The target is a YwqK family antitoxin from Dasania: MKAIHFFTRLISVSLLCAHIHAQAQADFNCPEGTKKIGVAPPSGTQVKCLNEQGERHGPFWMWYSNGQMMQALQFKNGLEHGKQQAWFPNGNLMMEGVSIDGSRNKGFKYFNYYGEPVDIEFKTAP

The starting design is a 66-residue minibinder: MTPEEEISLLFIKALRLFGDLQDVRRKIKKSKDPKELESLKKEEEEIYSELVSTMQEMMKADPNAQ

This is the structural model for those sequences.
Amino acid sequence: MKAIHFFTRLISVSLLCAHIHAQAQADFNCPEGTKKIGVAPPSGTQVKCLNEQGERHGPFWMWYSNGQMMQALQFKNGLEHGKQQAWFPNGNLMMEGVSIDGSRNKGFKYFNYYGEPVDIEFKTAP
Amino acid sequence: MTPEEEISLLFIKALRLFGDLQDVRRKIKKSKDPKELESLKKEEEEIYSELVSTMQEMMKADPNAQ
Repeated sequence: MKAIHFFTRLISVSLLCAHIHAQAQADFNCPEGTKKIGVAPPSGTQVKCLNEQGERHGPFWMWYSNGQMMQALQFKNGLEHGKQQAWFPNGNLMMEGVSIDGSRNKGFKYFNYYGEPVDIEFKTAP
Repeated sequence: MTPEEEISLLFIKALRLFGDLQDVRRKIKKSKDPKELESLKKEEEEIYSELVSTMQEMMKADPNAQ
């Protein structure tokens, strides 16, 4: 009885670790004509796509050393373009919004460490 | 300073640095002067490095993120 319980718990932990690793790799796709740079955890902490001019183009992902996602950004030829997200080290969302050609004209949502919405205004270029 | 207070200060700093990055990147795209571009790209690198460091400091300050 006791030995069977121990084996079951060990197997469950191993499956969870494999699942987390596979999810991190499956969702990153560089656009045609870009070069993928970097690797996801555990081998690295950043993955990005560069166009022929060496500018960010497509997804940009970065992690904390604990494996939690830090940033999931989208770029078009060096400027933020598309969905932008950042998290606290505990996994709670820090910010989320959509950028258009480097501008946050459509409001971003910001959250404190406990997940509560906060009103924060920043100066942005017109 | 408590961990909560430290993380709150780092949070505000990180959000400001995100905004500064967008501003400098837009200036880089508009610039046609090679000397200005060199200065702006250096500024972008410095802001980006400070943003990453600021977010990593949150992890070190947070006992629940270990």

The site spans the target's strands and neighboring loops. Two binder helices cover a hydrophobic surface that includes target Tyr64, Met70, Phe88, Met94 and Phe122, with charged target residues such as Glu55, Arg56 and Glu80 to one side. All structures and effects on binding here are computed, not measured. Each step mutates the template, the best design so far, and mutations always refer to the binder.

Problem: What does Gln22Ala/Arg26Glu do in the first helix?

Solution: The calculation sees little difference, so the template stays. Ala22 gives up glutamine's hydrogen bond to target Arg104, while Glu26 trades a hydrogen bond to the target's Gly102 backbone for one to Ser103. Neither original bond appears essential here.

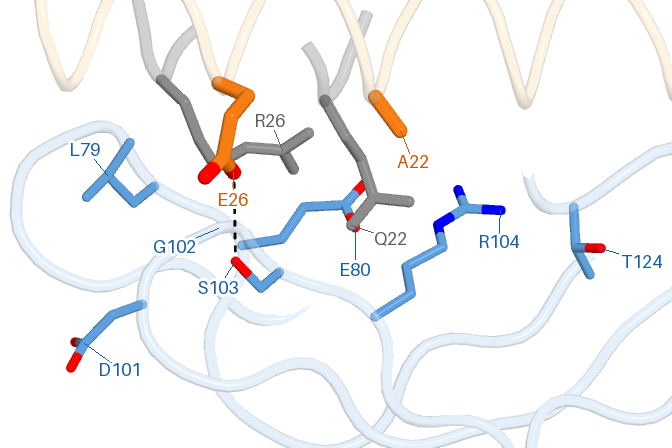
Gln22Ala/Arg26Glu near target Glu80, Gly102, Ser103 and Arg104, with old side chains gray, new ones orange and target residues blue. Only one of the repeated predictions is pictured each time, with dashes for its possible hydrogen bonds; the text goes by what most predictions agree on, which may be fewer bonds.

Problem: How does Gln22Leu/Ser53Lys fare?

Solution: It is a predicted gain and becomes the template. Leu22 rests against target Glu80 and Arg104 as glutamine did, minus the hydrogen bond, perhaps suiting the nonpolar stems of those side chains. Position 53, in the second helix, makes no lasting contact either way, but could still contribute.

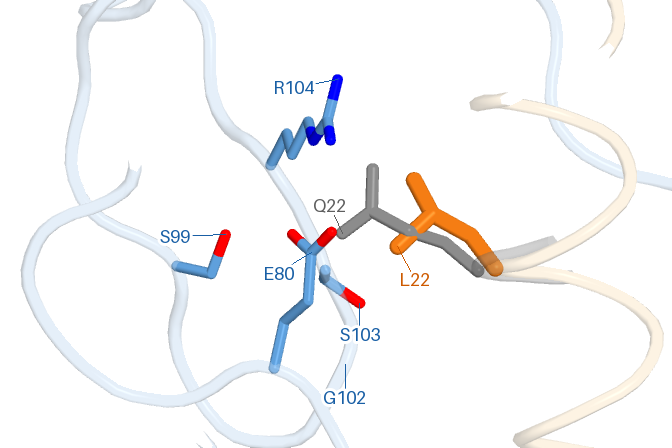
Gln22Leu beside target Glu80 and Arg104.

Problem: What follows from Glu44Asp/Asp62Thr?

Solution: The pair is strongly disfavored by the calculation. The shorter Asp44 loses the second helix's salt bridge to target Arg56. In the binder's final loop, Thr62 still touches target Tyr113 but drops aspartate's hydrogen bond. Either loss could matter.

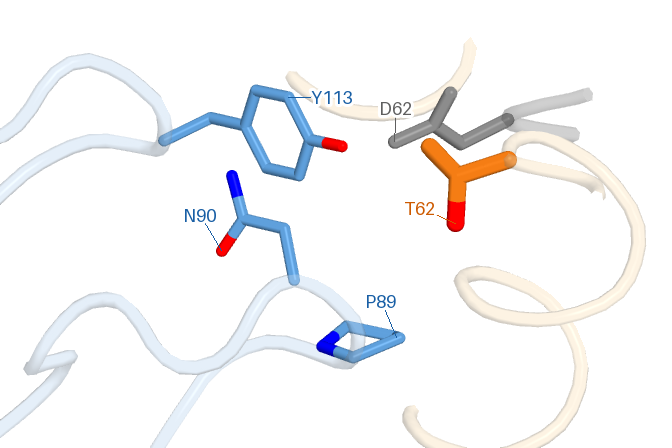
Asp62Thr beside target Pro89, Asn90 and Tyr113.

Problem: What about Gly19Arg/Met59Leu, one mutation in each helix?

Solution: This design outperforms the template in silico and replaces it. Where glycine made no stable contact, Arg19 reaches target Phe122 and Lys123. Leu59 keeps methionine's place against target Tyr64, Asn66 and Pro89. The added reach may help, though the two effects cannot be separated.

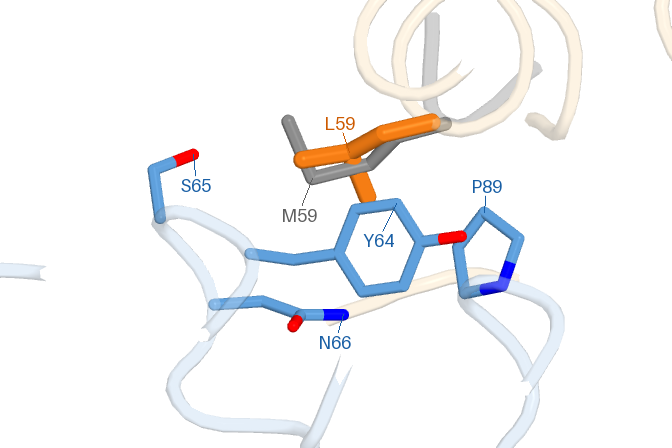
Met59Leu among target Tyr64, Asn66 and Pro89.

Problem: How does Leu15Ile/Leu22Tyr/Gln56Val compare?

Solution: It is inferior by the score. Ile15 adds target Met94 and Met95 to its neighbors, and Tyr22 spreads along a target loop, hydrogen bonding to the backbone of Gly102 and Arg104. Val56, like glutamine, only grazes the target. The richer contacts leave the loss unexplained.

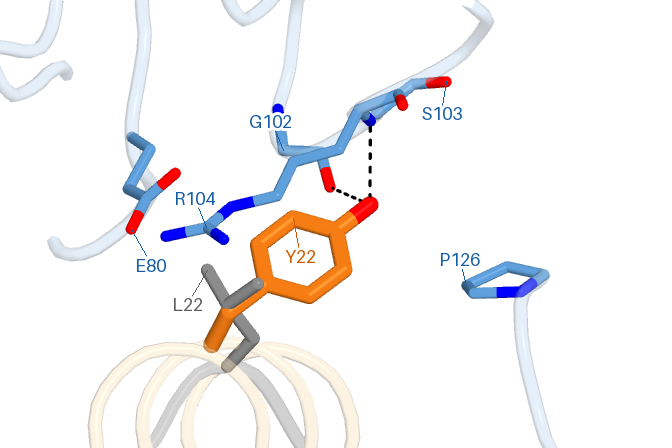
Leu22Tyr near target Glu80, Gly102, Arg104 and Pro126.

Problem: What is the effect of Leu22Gln/Met55Leu?

Solution: A large predicted loss follows, although Gln22 forms hydrogen bonds to target Glu80, Arg104 and the Gly102 backbone. Leu55 retains methionine's partners, target Tyr64, Met70 and Met94. Branched leucine may fit there less well than flexible methionine, but restoring glutamine could share the blame.

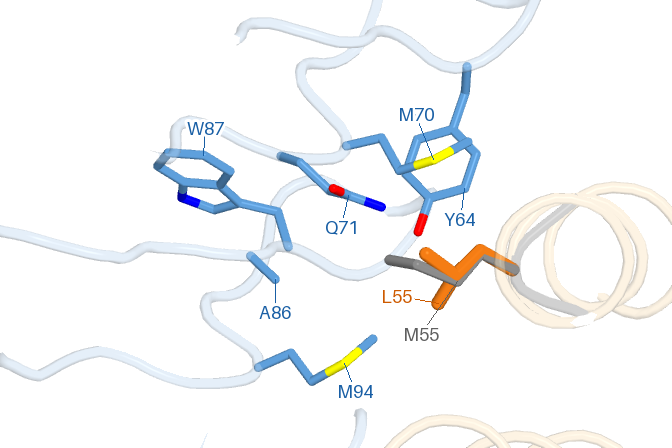
Met55Leu among target Tyr64, Met70 and Met94.

Problem: What happens with Phe18Leu/Leu51Phe?

Solution: The score is about level, and the template is kept. Leu18 leaves target Gln71, Met95 and Arg104 for Phe122. Position 51, which merely brushed target Gln71, now sets a ring against Met94, so new packing may offset what is lost.

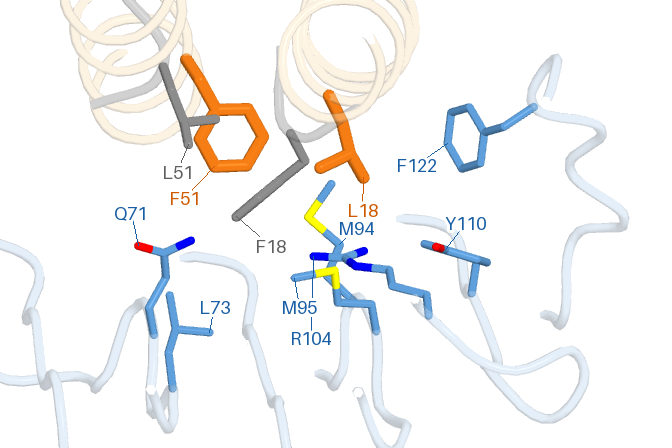
Phe18Leu/Leu51Phe near target Gln71, Met94, Met95 and Phe122.

Problem: What comes of the charge reversals Arg25Glu/Lys29Glu?

Solution: They are expected to hurt. Arg25 sat near the like-charged target Arg56, while Lys29 paired with target Glu55. The glutamates find salt bridges of their own, to target Lys48 and Arg56 respectively, but the binder shifts and its Arg19 leaves target Phe122. The new pairs may come at the expense of fit elsewhere.

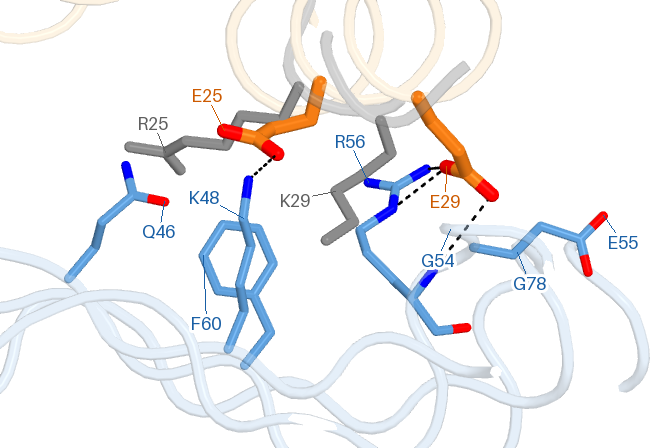
Arg25Glu/Lys29Glu near target Lys48, Glu55 and Arg56, with the old binder overlaid on the new pose.

Problem: Where does Glu4Met/Leu22Ala/Tyr48Glu lead?

Solution: The calculation favors it, making it the template. Met4 adds target Tyr113 to glutamate's contact with Tyr114, a plausible match of nonpolar chain and aromatic rings. Glu48 exchanges tyrosine's contacts with target Gln46 and Phe60 for a salt bridge to Arg56. Ala22 hardly reaches the target, suggesting that bulk there is dispensable.

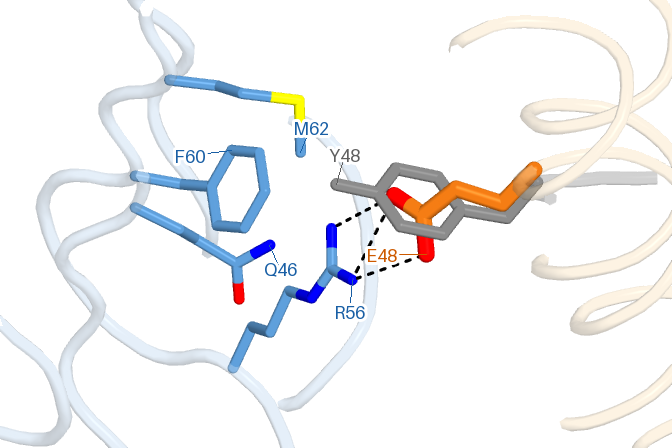
Tyr48Glu near target Gln46, Arg56 and Phe60.

Problem: How does Arg16Glu/Arg26Glu/Leu59Phe perform?

Solution: It underperforms in silico. Position 16 loses its faint touch on target Phe122, and Glu26 again swaps target Gly102 for Ser103. Phe59 keeps leucine's neighbors, so the ring finds no new partner. Binder Leu15 also parts from target Met94, hinting at looser packing.

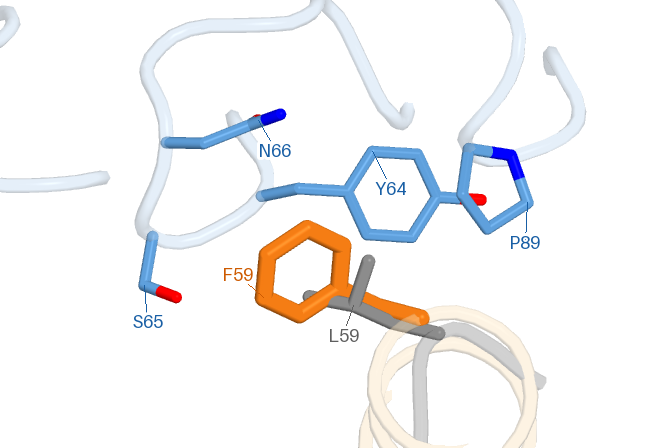
Leu59Phe among target Tyr64, Asn66 and Pro89.

Problem: What does Arg16Glu/Met55Gly change?

Solution: The result is a predicted loss. Glu16 again has no stable partner, and Gly55 abandons target Met70 and Met94, barely reaching Tyr64. The binder moves, and its Phe11 loses target Phe111 and Ile120. Removing methionine probably leaves a hydrophobic space unfilled.

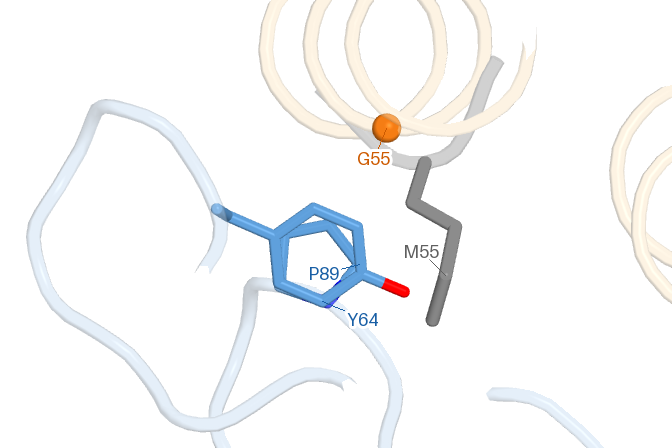
Met55Gly near target Tyr64 and Pro89, with the old binder overlaid on the new pose.

Problem: And Leu51Phe/Met55Lys/Ala65Asp?

Solution: This set is far inferior by the score. Phe51 meets target Met70, but Lys55 loses target Met94, Asp65 leaves target Pro89, and the binder shifts. Since Phe51 was tolerated in another combination, the charges placed against nonpolar surface are the likelier cause.

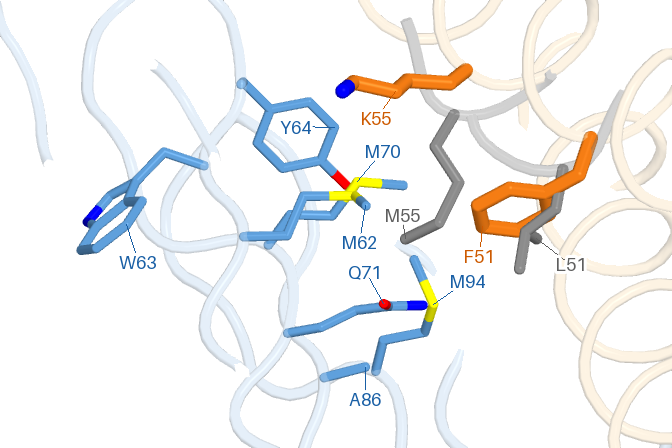
Leu51Phe/Met55Lys near target Tyr64, Met70 and Met94.

Problem: What does the calculation make of Ile12Val/Gln56Arg?

Solution: It finds no real change, and the template stands. Val12 loses a marginal contact with target Ile120. Arg56 only skims target Tyr64 and Met70, where glutamine sat more closely. Both binder positions seem peripheral.

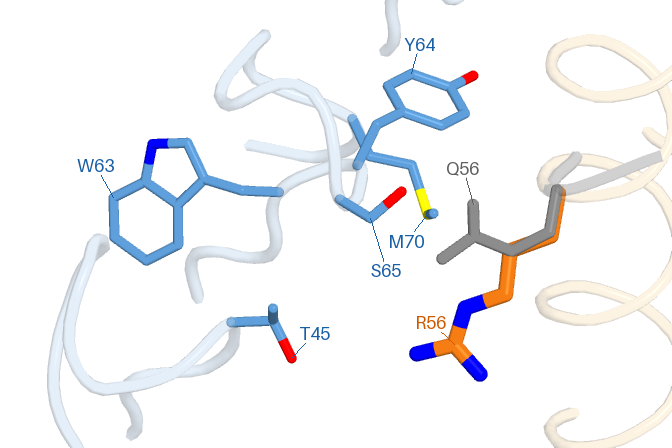
Gln56Arg near target Thr45, Tyr64 and Met70.

Problem: How does Ala22Asn/Lys29Arg/Asp62Asn turn out?

Solution: It is expected to hurt considerably. Asn22, like alanine, makes only glancing contact. Arg29 stays on target Leu79 but loses lysine's salt bridge to Glu55 and hydrogen bond to the Asn77 backbone. Asn62 keeps the bond to target Tyr113, though without aspartate's charge. Similar chemistry may not preserve the geometry or strength of these links.

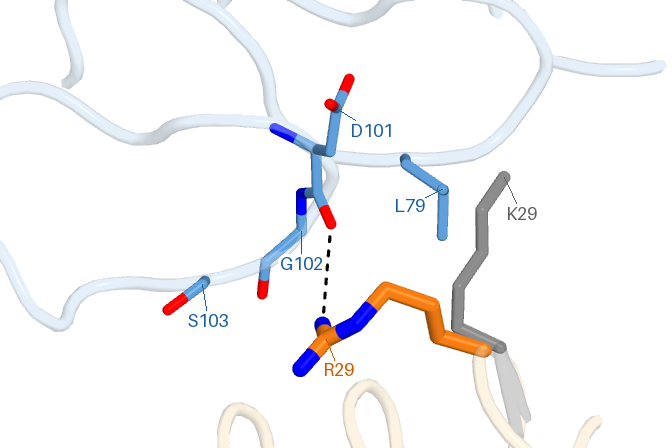
Lys29Arg near target Leu79 and Asp101, with the old binder overlaid on the new pose.

Problem: What results from Arg16Ile/Arg26Glu/Lys29Tyr?

Solution: The calculation disfavors it. Ile16 is out of contact, and Glu26 loses arginine's hydrogen bond to target Gly102. Tyr29 lies against target Leu79 and Asp101, which may be a poor exchange for lysine's salt bridge to Glu55.

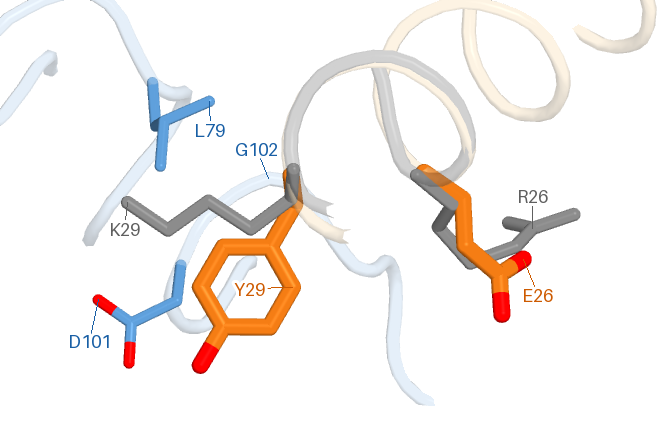
Arg26Glu/Lys29Tyr near target Leu79, Asp101 and Gly102, with the old binder overlaid on the new pose.

Problem: What happens with Ile12Leu/Arg19Asp?

Solution: It roughly ties in silico, leaving the template in place. Leu12 brushes target Ile120 just as isoleucine did. Asp19 still meets target Phe122 but lacks arginine's hydrogen bond to the Lys123 backbone, suggesting that neither this bond nor the positive charge is crucial.

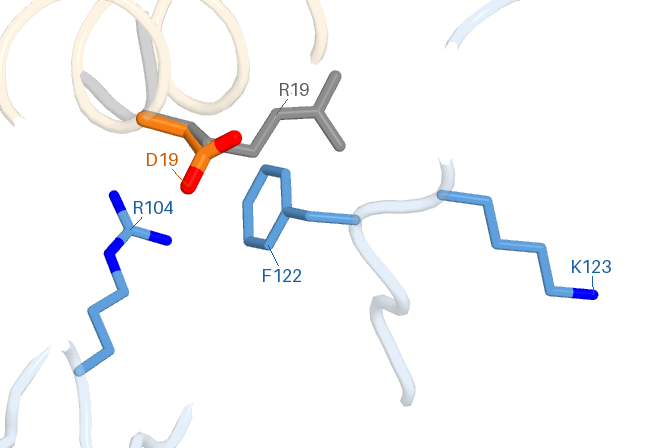
Arg19Asp beside target Phe122 and Lys123.

Problem: What is the outcome of Ala22Ser/Leu51Tyr/Met58Phe?

Solution: The design is inferior by the score, despite new hydrogen bonds from Ser22 to target Glu80 and from Tyr51 to target Gln71. Phe58 keeps target Phe88 and Pro89 but trades Met94 for Tyr113, while binder Phe11 and Phe18 lose partners. The larger rings may disturb neighboring packing.

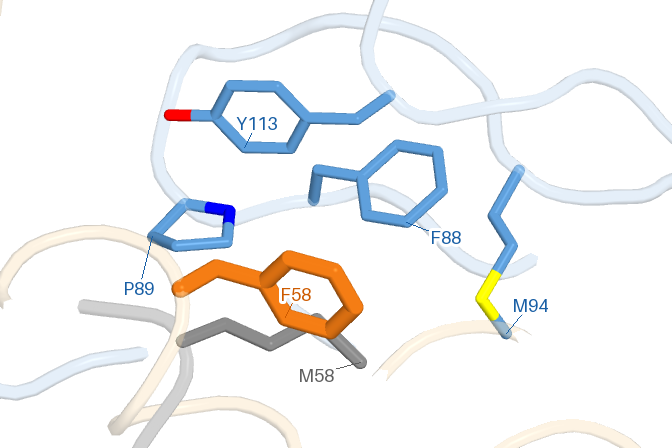
Met58Phe among target Phe88, Pro89, Met94 and Tyr113.

The best design comes from the ninth step and carries Glu4Met/Gly19Arg/Gln22Ala/Tyr48Glu/Ser53Lys/Met59Leu. It is far superior to the start by the score, with a confidently predicted interface.

Its sequence is: MTPMEEISLLFIKALRLFRDLADVRRKIKKSKDPKELESLKKEEEEIESELVKTMQEMLKADPNAQ

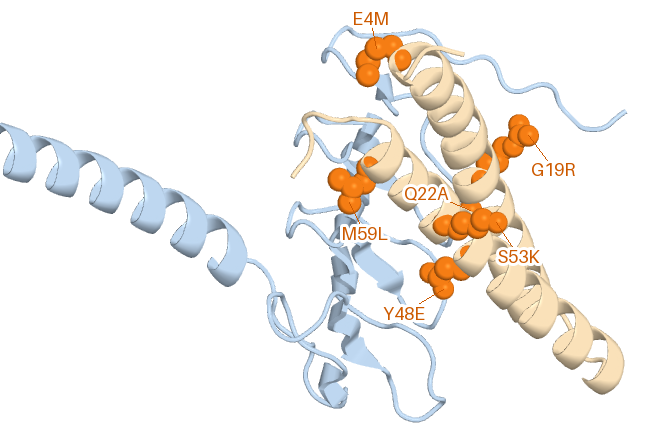
The final complex, with the target pale blue, the binder pale orange and side chains that differ from the start as orange spheres.

The predictions favor a hydrophobic center: binder Phe11, Leu15 and Phe18 over the surface around target Phe88, Met94, Met95 and Phe122, with Met55, Met58 and Leu59 covering target Tyr64, Met70 and Pro89. Binder Met4 extends this packing to target Tyr113 and Tyr114. At the rim, they favor binder Lys29 facing target Glu55, an acid such as binder Glu48 facing target Arg56, and binder Asp62 bonded to target Tyr113. Alanine suffices at binder position 22, and positions 12 and 19 appear tolerant.

Because mutations came in groups, individual credit remains an inference. Still, every design that replaces binder Lys29, Met55 or Asp62 is a predicted loss, as are those with phenylalanine at 58 or 59. The calculations argue against charges or gaps in the hydrophobic center, and against adding hydrogen bonds at the expense of its packing.